Target, the UPF0102 protein BQ09720 from Bartonella quintana: MKKERRQKSFHRGVRAEKWAAWWLRFKWFHIAEIRFKTKCGEIDLIARRGNLVLIVEVKARSTLAEAMAAVSRMNERRIEAAADIWLARQKDRALLDVRFDLIAILPWRLPQHIPAFFTSDK

Starting binder, a nanobody (VHH) of 118 residues: ELQLVESGGGLVQAGGSLTVSCAASGRLTSRYVLGWSRQAPGKERELVAVIISESTIKYADTVKGRFTISRDNAKNTLYLQMNSLKPEDTAMYYCAAIRRYNLDIDYWGQGTQVTVSG

The two are predicted to dock like this:
Amino acid sequence: MKKERRQKSFHRGVRAEKWAAWWLRFKWFHIAEIRFKTKCGEIDLIARRGNLVLIVEVKARSTLAEAMAAVSRMNERRIEAAADIWLARQKDRALLDVRFDLIAILPWRLPQHIPAFFTSDK
Amino acid sequence: ELQLVESGGGLVQAGGSLTVSCAASGRLTSRYVLGWSRQAPGKERELVAVIISESTIKYADTVKGRFTISRDNAKNTLYLQMNSLKPEDTAMYYCAAIRRYNLDIDYWGQGTQVTVSG
């Protein structure tokens, strides 16, 4: 029973990333990556709208507070490291404005988007 | 390629009702996530209502209880019924069909203006 709940939560997390991607596309973002993996870390979504680049963490939880609490400081460092790798590959890197966002997938509601949820020390 | 054309927008008094329609050039199959977005002057585009699956429909909190999204597969048409309209519902309304599993295949209409006065 508890293992099946955790497995369903994991599968909901995978579906949650697709949900967040669809939601961002309805906001006219282009989805550049889903589950961008590097040796340094993994990013759930990378999206662009013009020069704005969103580095997005997706959390499916019962409440917004729980989703916000699920992002650890170690995960933030890994996300930042992976973002640097992705950005280094972009021909227009110097023009890009990068923001680190949280998208919470909550029951019975559209995604809740927390812009600039964590900041990279530049 | 799927073409979408919105219609039914117009001027309506606060508290009134209006239905906007989105005619598609082809079948609106389950491969699409279907929705209505809106953009008011000076504001970002926001998702208003979406059909995720046959059994899953979601609404923005600002319209929940007042707006109803639906579709007619025989007519290849997506609808948004808007009741109890408020001036803050004034916006250009866009329908969209996004391919469920493709990152970059989206179809959008040109929009229909809804203006709520009073």

The site centres on a helix bearing target W19, W22, W23, R25 and F26, flanked by strand residues H30, I31 and I34 and by a loop carrying W108, R109 and L110. The nanobody meets the aromatic side chains with its framework and all three complementarity-determining regions (CDRs), while CDR3 gathers around target R25. Numbering is sequential along each chain and follows no antibody scheme. All structures and effects described here are computed predictions, unconfirmed by experiment. Each candidate is compared with the parent sequence, meaning the best design up to that point.

## Candidate 1: I98V and D106Q

The predicted effect of I98V with D106Q, both in CDR3, is negative. I98 rests against target W22, R25 and F26, whereas the shorter valine no longer reaches W22. The salt bridge from D106 to target R25 becomes a hydrogen bond, and framework R45 loses its backbone hydrogen bond to target K27. Reduced packing and the missing charge may both contribute, and neither mutation is kept.

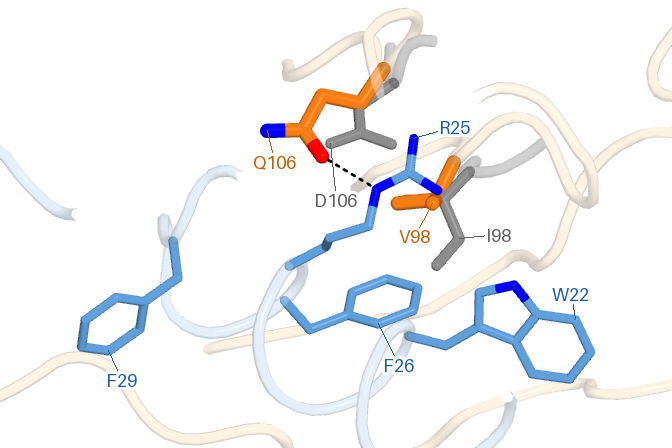
I98V and D106Q beside target W22, R25, F26 and F29, with old side chains in gray, new ones in orange and target residues in blue. The close-ups each come from a single predicted structure, whose polar contacts are dashed; some don't hold up in repeat predictions, and the text doesn't count them.

## Candidate 2: S55G, D104N and D106Q

Combining S55G, D104N and D106Q leaves the prediction essentially unchanged. Position 55 in CDR2 has no consistent target contact in either form. D104 only grazes target R25 and H30, but asparagine lies against H30 and hydrogen-bonds to the backbone of target I31. This may offset the renewed loss of the D106 salt bridge and the R45 hydrogen bond. The parent sequence stands.

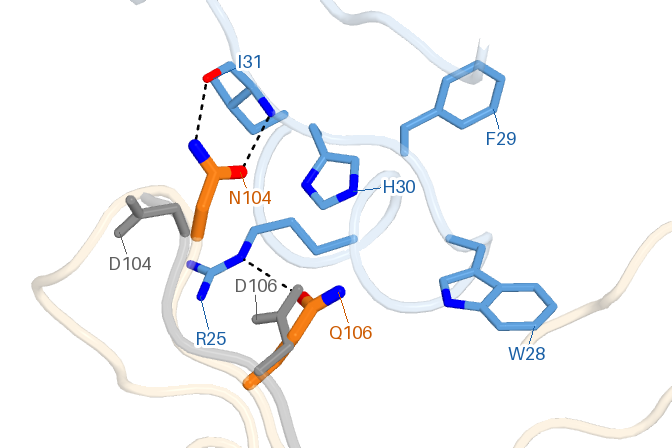
D104N and D106Q with target R25, W28, F29, H30 and I31.

## Candidate 3: I98V and Y101D

Pairing I98V with Y101D gives a large predicted loss. In the parent sequence, I98 sits on the target helix and Y101, further along CDR3, brushes target K18. The candidate cannot be placed reliably on the target, so its contacts offer no explanation, and it is set aside.

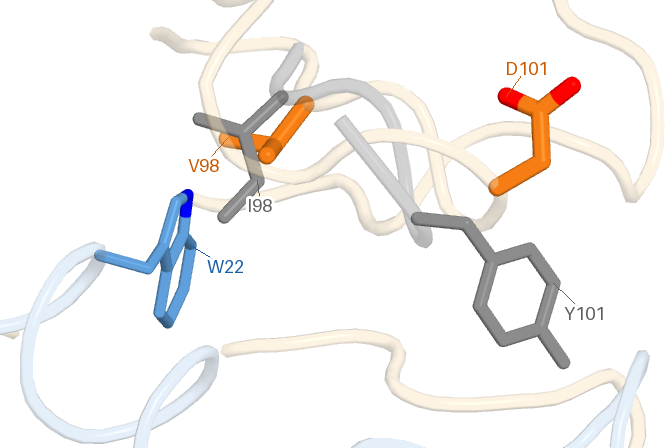
I98V and Y101D near target W22, with the parent binder overlaid on the new pose.

## Candidate 4: L28I and D106Q

L28I and D106Q together are expected to reduce affinity sharply. L28 in CDR1 has no stable contact with the target, D106 pairs with target R25, and the mutant has no dependable binding arrangement. Since D106Q appears in milder outcomes above, an indirect effect of L28I on loop shape is possible, though the contacts cannot show it. Both are dropped.

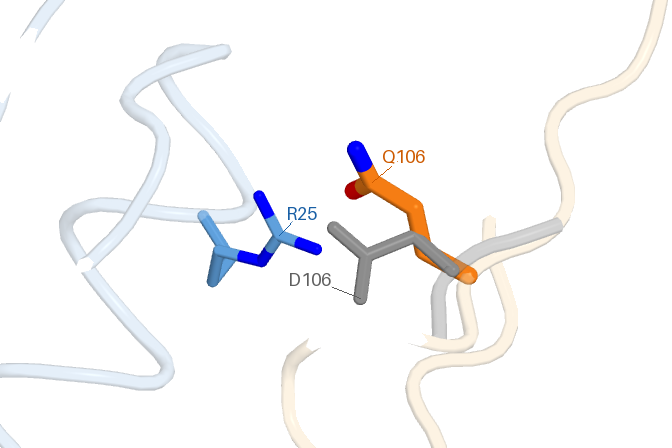
D106Q and target R25.

## Candidate 5: V33L, I52M and Y59M

The candidate carrying V33L, I52M and Y59M comes out far behind in the prediction and is not retained. V33 in CDR1 normally meets target W22 and F26; in CDR2, I52 meets target W19 and W22, and Y59 skims target L110. Longer side chains at 33 and 52 might crowd these rings, but the new pose is too uncertain to tell.

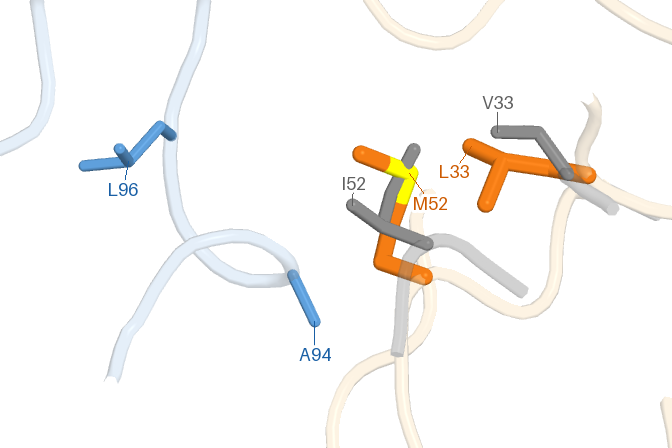
I52M and V33L with target A94 and L96, the parent binder superimposed on the new pose.

## Candidate 6: N102D and I105W

The predicted effect of N102D with I105W is neutral. Both CDR3 positions keep their backbone hydrogen bonds to target R25, which plausibly explains their tolerance of different side chains. Elsewhere, additions such as framework Y94 against target W28 accompany losses such as I52 against target W22. The parent sequence remains in place.

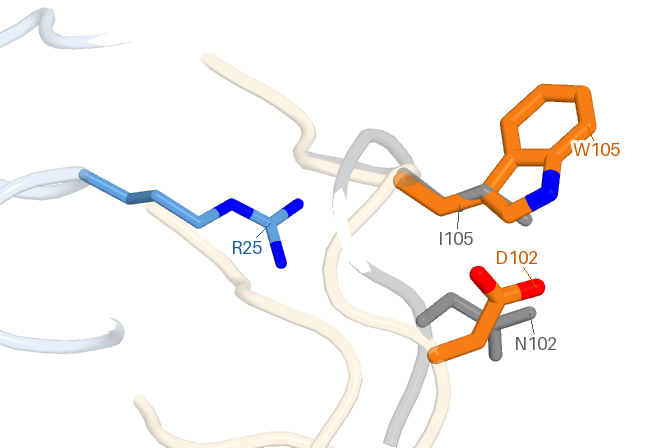
N102D and I105W beside target R25.

## Candidate 7: R99H, Y101D and D104N

Together, R99H, Y101D and D104N give a predicted gain. D101 forms a salt bridge with target K18, which tyrosine hardly reaches. N104 settles against target H30 and I31 and hydrogen-bonds to H30, the I31 backbone and, through its own backbone, R25. Its amide can donate hydrogen bonds where aspartate cannot, which may suit this strand. Meanwhile, binder positions 99, 102 and 105 lose backbone bonds to target R25, and H99 only brushes target W22. No single mutation can be credited, and all three enter the new parent sequence.

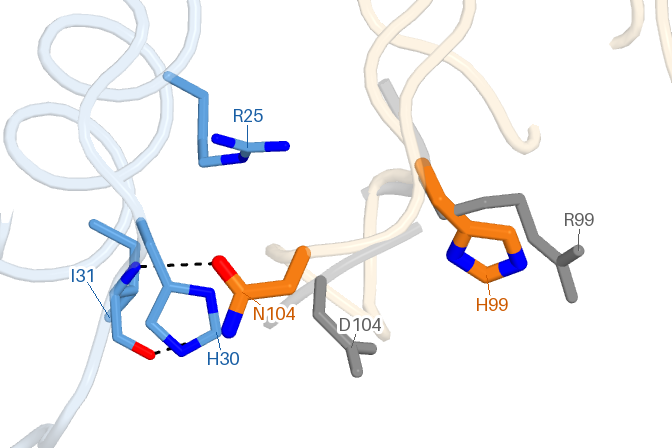
D104N and R99H with target R25, H30 and I31.

## Candidate 8: K58Y and D101R

K58Y and D101R are jointly expected to enhance affinity. In the parent sequence, K58 of CDR2 contacts only target W19, while tyrosine spans target F10, W19, W108, R109 and L110. A broad ring seems well suited to this largely hydrophobic surface between helix and loop. R101 gives up the salt bridge to target K18, suggesting that this pairing is dispensable or outweighed by the new packing. Both mutations are carried forward.

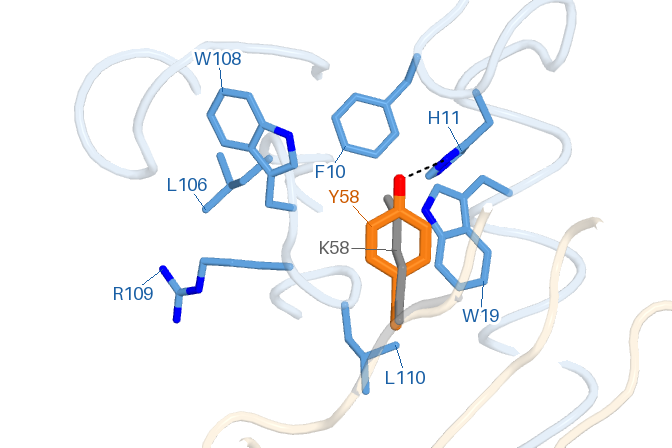
K58Y among target F10, W19, W108, R109 and L110.

## Candidate 9: L34M and Y58F

With L34M and Y58F, the candidate comes out about level in the prediction. Binder position 34 in CDR1 makes only glancing contact with target F26 either way. F58 covers the same target residues as Y58, implying that the ring matters more than its hydroxyl. Neither mutation is adopted.

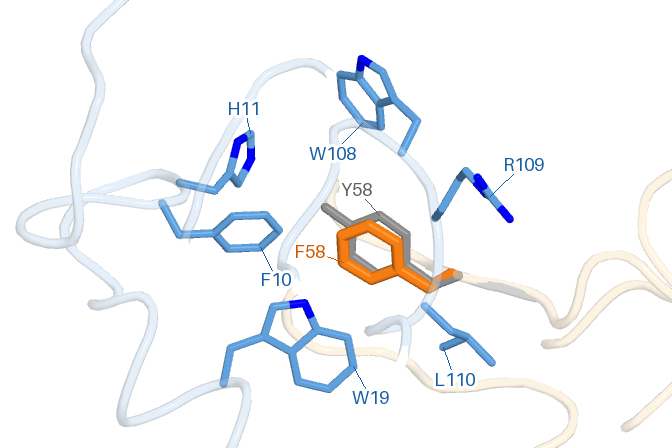
Y58F among target F10, W19, W108, R109 and L110.

## Candidate 10: L34I, Y59W and A96W

The predicted effect of L34I, Y59W and A96W is strongly negative. Binder L34 and Y59 are peripheral, but A96, at the base of CDR3, lies directly against target F26. Tryptophan may be too bulky there, although this remains conjecture with three mutations and no trustworthy pose. The parent sequence is unchanged.

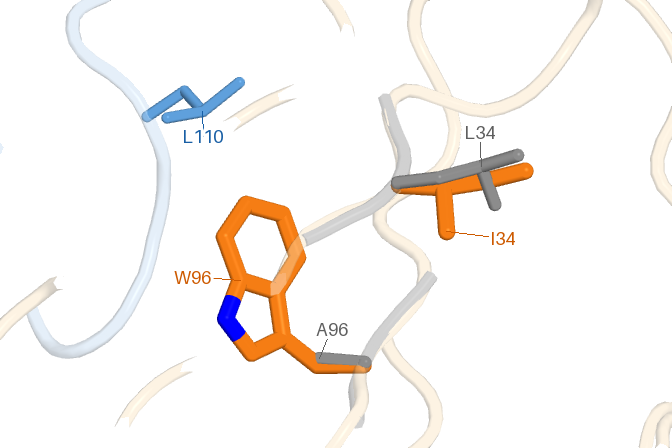
A96W and L34I with target L110, the parent binder overlaid on the new pose.

## Candidate 11: I98L and H99K

The candidate carrying I98L and H99K comes out ahead in the prediction. In the current parent sequence I98 reaches only target R25 and F26, and leucine, which branches farther from the backbone, adds W22. K99 restores a backbone hydrogen bond to target R25, as does N102. Framework E44 gains a salt bridge and R45 a backbone bond to target K27, although R100 loses its backbone bond to target W22. CDR3 may therefore sit better on the helix, and both mutations join the parent sequence.

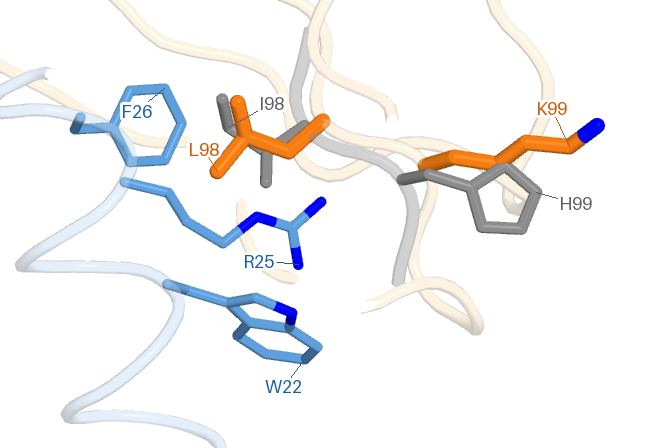
I98L and H99K beside target W22, R25 and F26.

## Candidate 12: Y59M and D106E

Y59M with D106E produces a large predicted loss. Y59 scarcely contacts target L110, and glutamate retains the charge with which D106 pairs with target R25, yet no reliable complex emerges. The contacts do not explain this result, and the candidate is discarded.

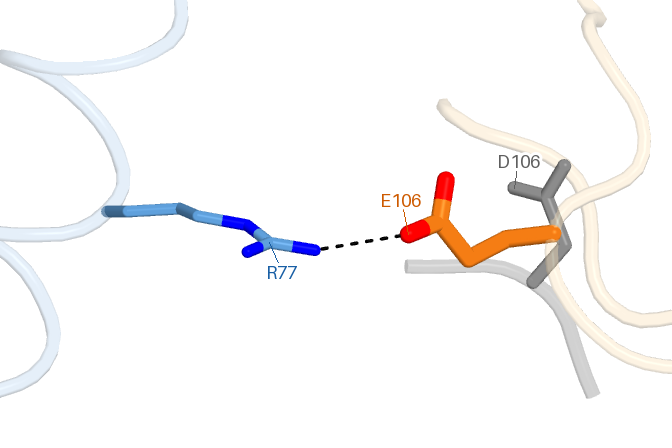
D106E with target R77, the parent binder superimposed on the new pose.

## Candidate 13: Y58K, L98V and L103P

Y58K, L98V and L103P are expected to reduce affinity greatly. K58 keeps target W19 and bonds to the backbone of target P107, but gives up the packing along target W108, R109 and L110. V98 falls short of target W22. P103 in CDR3 retains target R25 and I31 while exchanging I34 for W22, and its ring may also constrain the loop. None is kept.

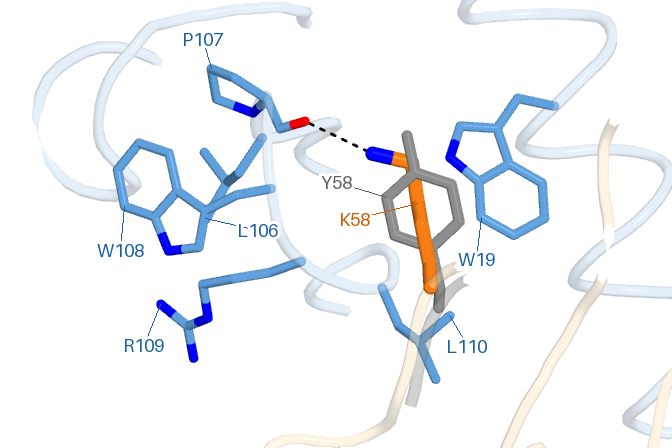
Y58K with target W19, P107, W108, R109 and L110.

## Candidate 14: Y58K and D106Q

For Y58K with D106Q, the predicted effect is negative. Lysine retains only target L110 from the surface that tyrosine covers, and Q106 stays against target R25 with a hydrogen bond in place of the salt bridge. Binder R101 also lies close to the like-charged target K18. Lost aromatic packing and poorer charge pairing may both matter, and the parent sequence stands.

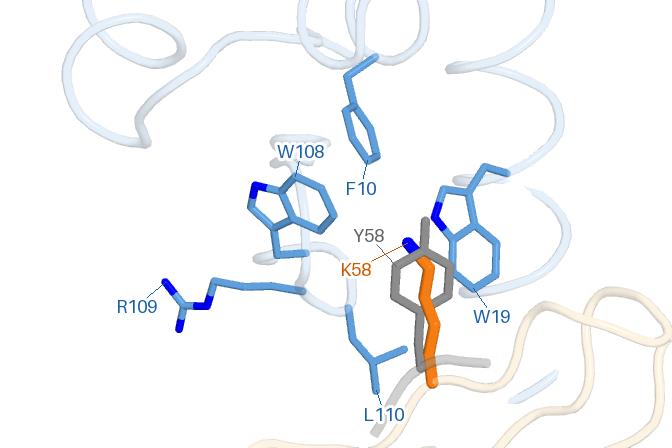
Y58K with target F10, W19, W108, R109 and L110.

## Candidate 15: Y58K and L98V

With Y58K and L98V, the candidate comes out behind in the prediction and is not adopted. K58 reaches target W19 and L110 but not W108 or R109, and both V98 and I52 lose target W22. Candidate 13 differs only by L103P and falls much further, which points to an additional cost of proline in this background.

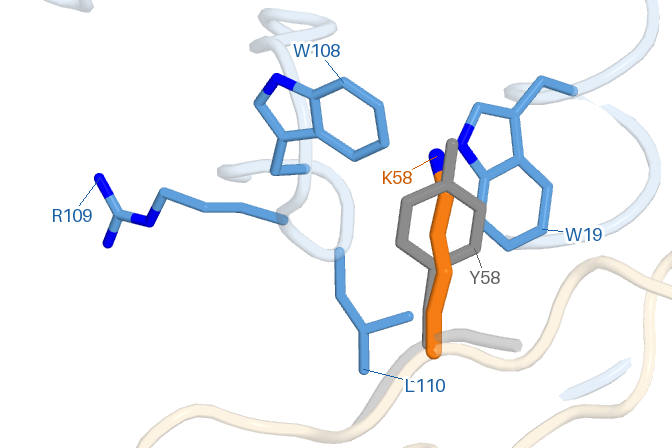
Y58K with target W19, W108, R109 and L110.

## The final design and its interface

Candidate 11 is the best design overall, with a large predicted gain over the start, from which it differs by K58Y, I98L, R99K, Y101R and D104N.

Final sequence: ELQLVESGGGLVQAGGSLTVSCAASGRLTSRYVLGWSRQAPGKERELVAVIISESTIYYADTVKGRFTISRDNAKNTLYLQMNSLKPEDTAMYYCAALKRRNLNIDYWGQGTQVTVSG

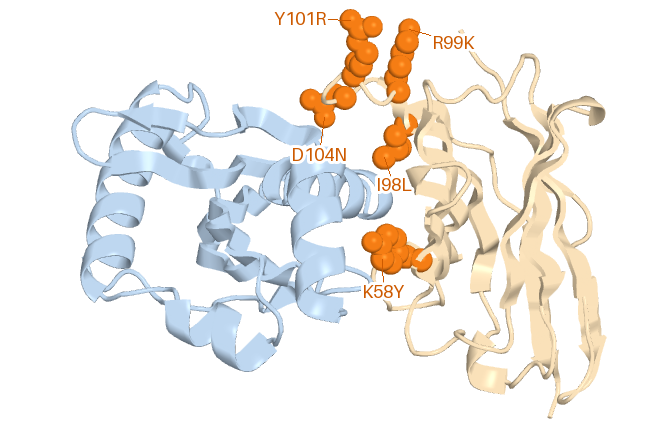
The whole final complex, with the target in pale blue, the binder in pale orange and side chains that differ from the start as orange spheres.

The predictions favor a closely fitted hydrophobic surface against the target helix. Binder V33, L47, V50, A96, L98 and W108 surround target F26, while I52 meets target W19 and W22. Leucine appears to suit position 98, where it also reaches target W22. Position 58 favors an aromatic ring, tyrosine or phenylalanine, bridging target W19 and the target loop from W108 to L110.

Around this core, the favored arrangement holds target R25 with CDR3 backbone hydrogen bonds and aspartate at 106, and meets the target strand with leucine at 103 and asparagine at 104. Framework E44 pairs with target K27 and R49, and framework D61 with target R109. Binder positions 99, 101, 102 and 105 seem more permissive.

The predictions disfavor lysine at 58, valine at 98 and proline at 103, and no candidate that replaces D106 comes out ahead. Mutations at binder L28, V33, I52, Y59 and A96 occur only in candidates with large predicted losses. None of these is tested alone, but the predictions favor leaving those positions as they are.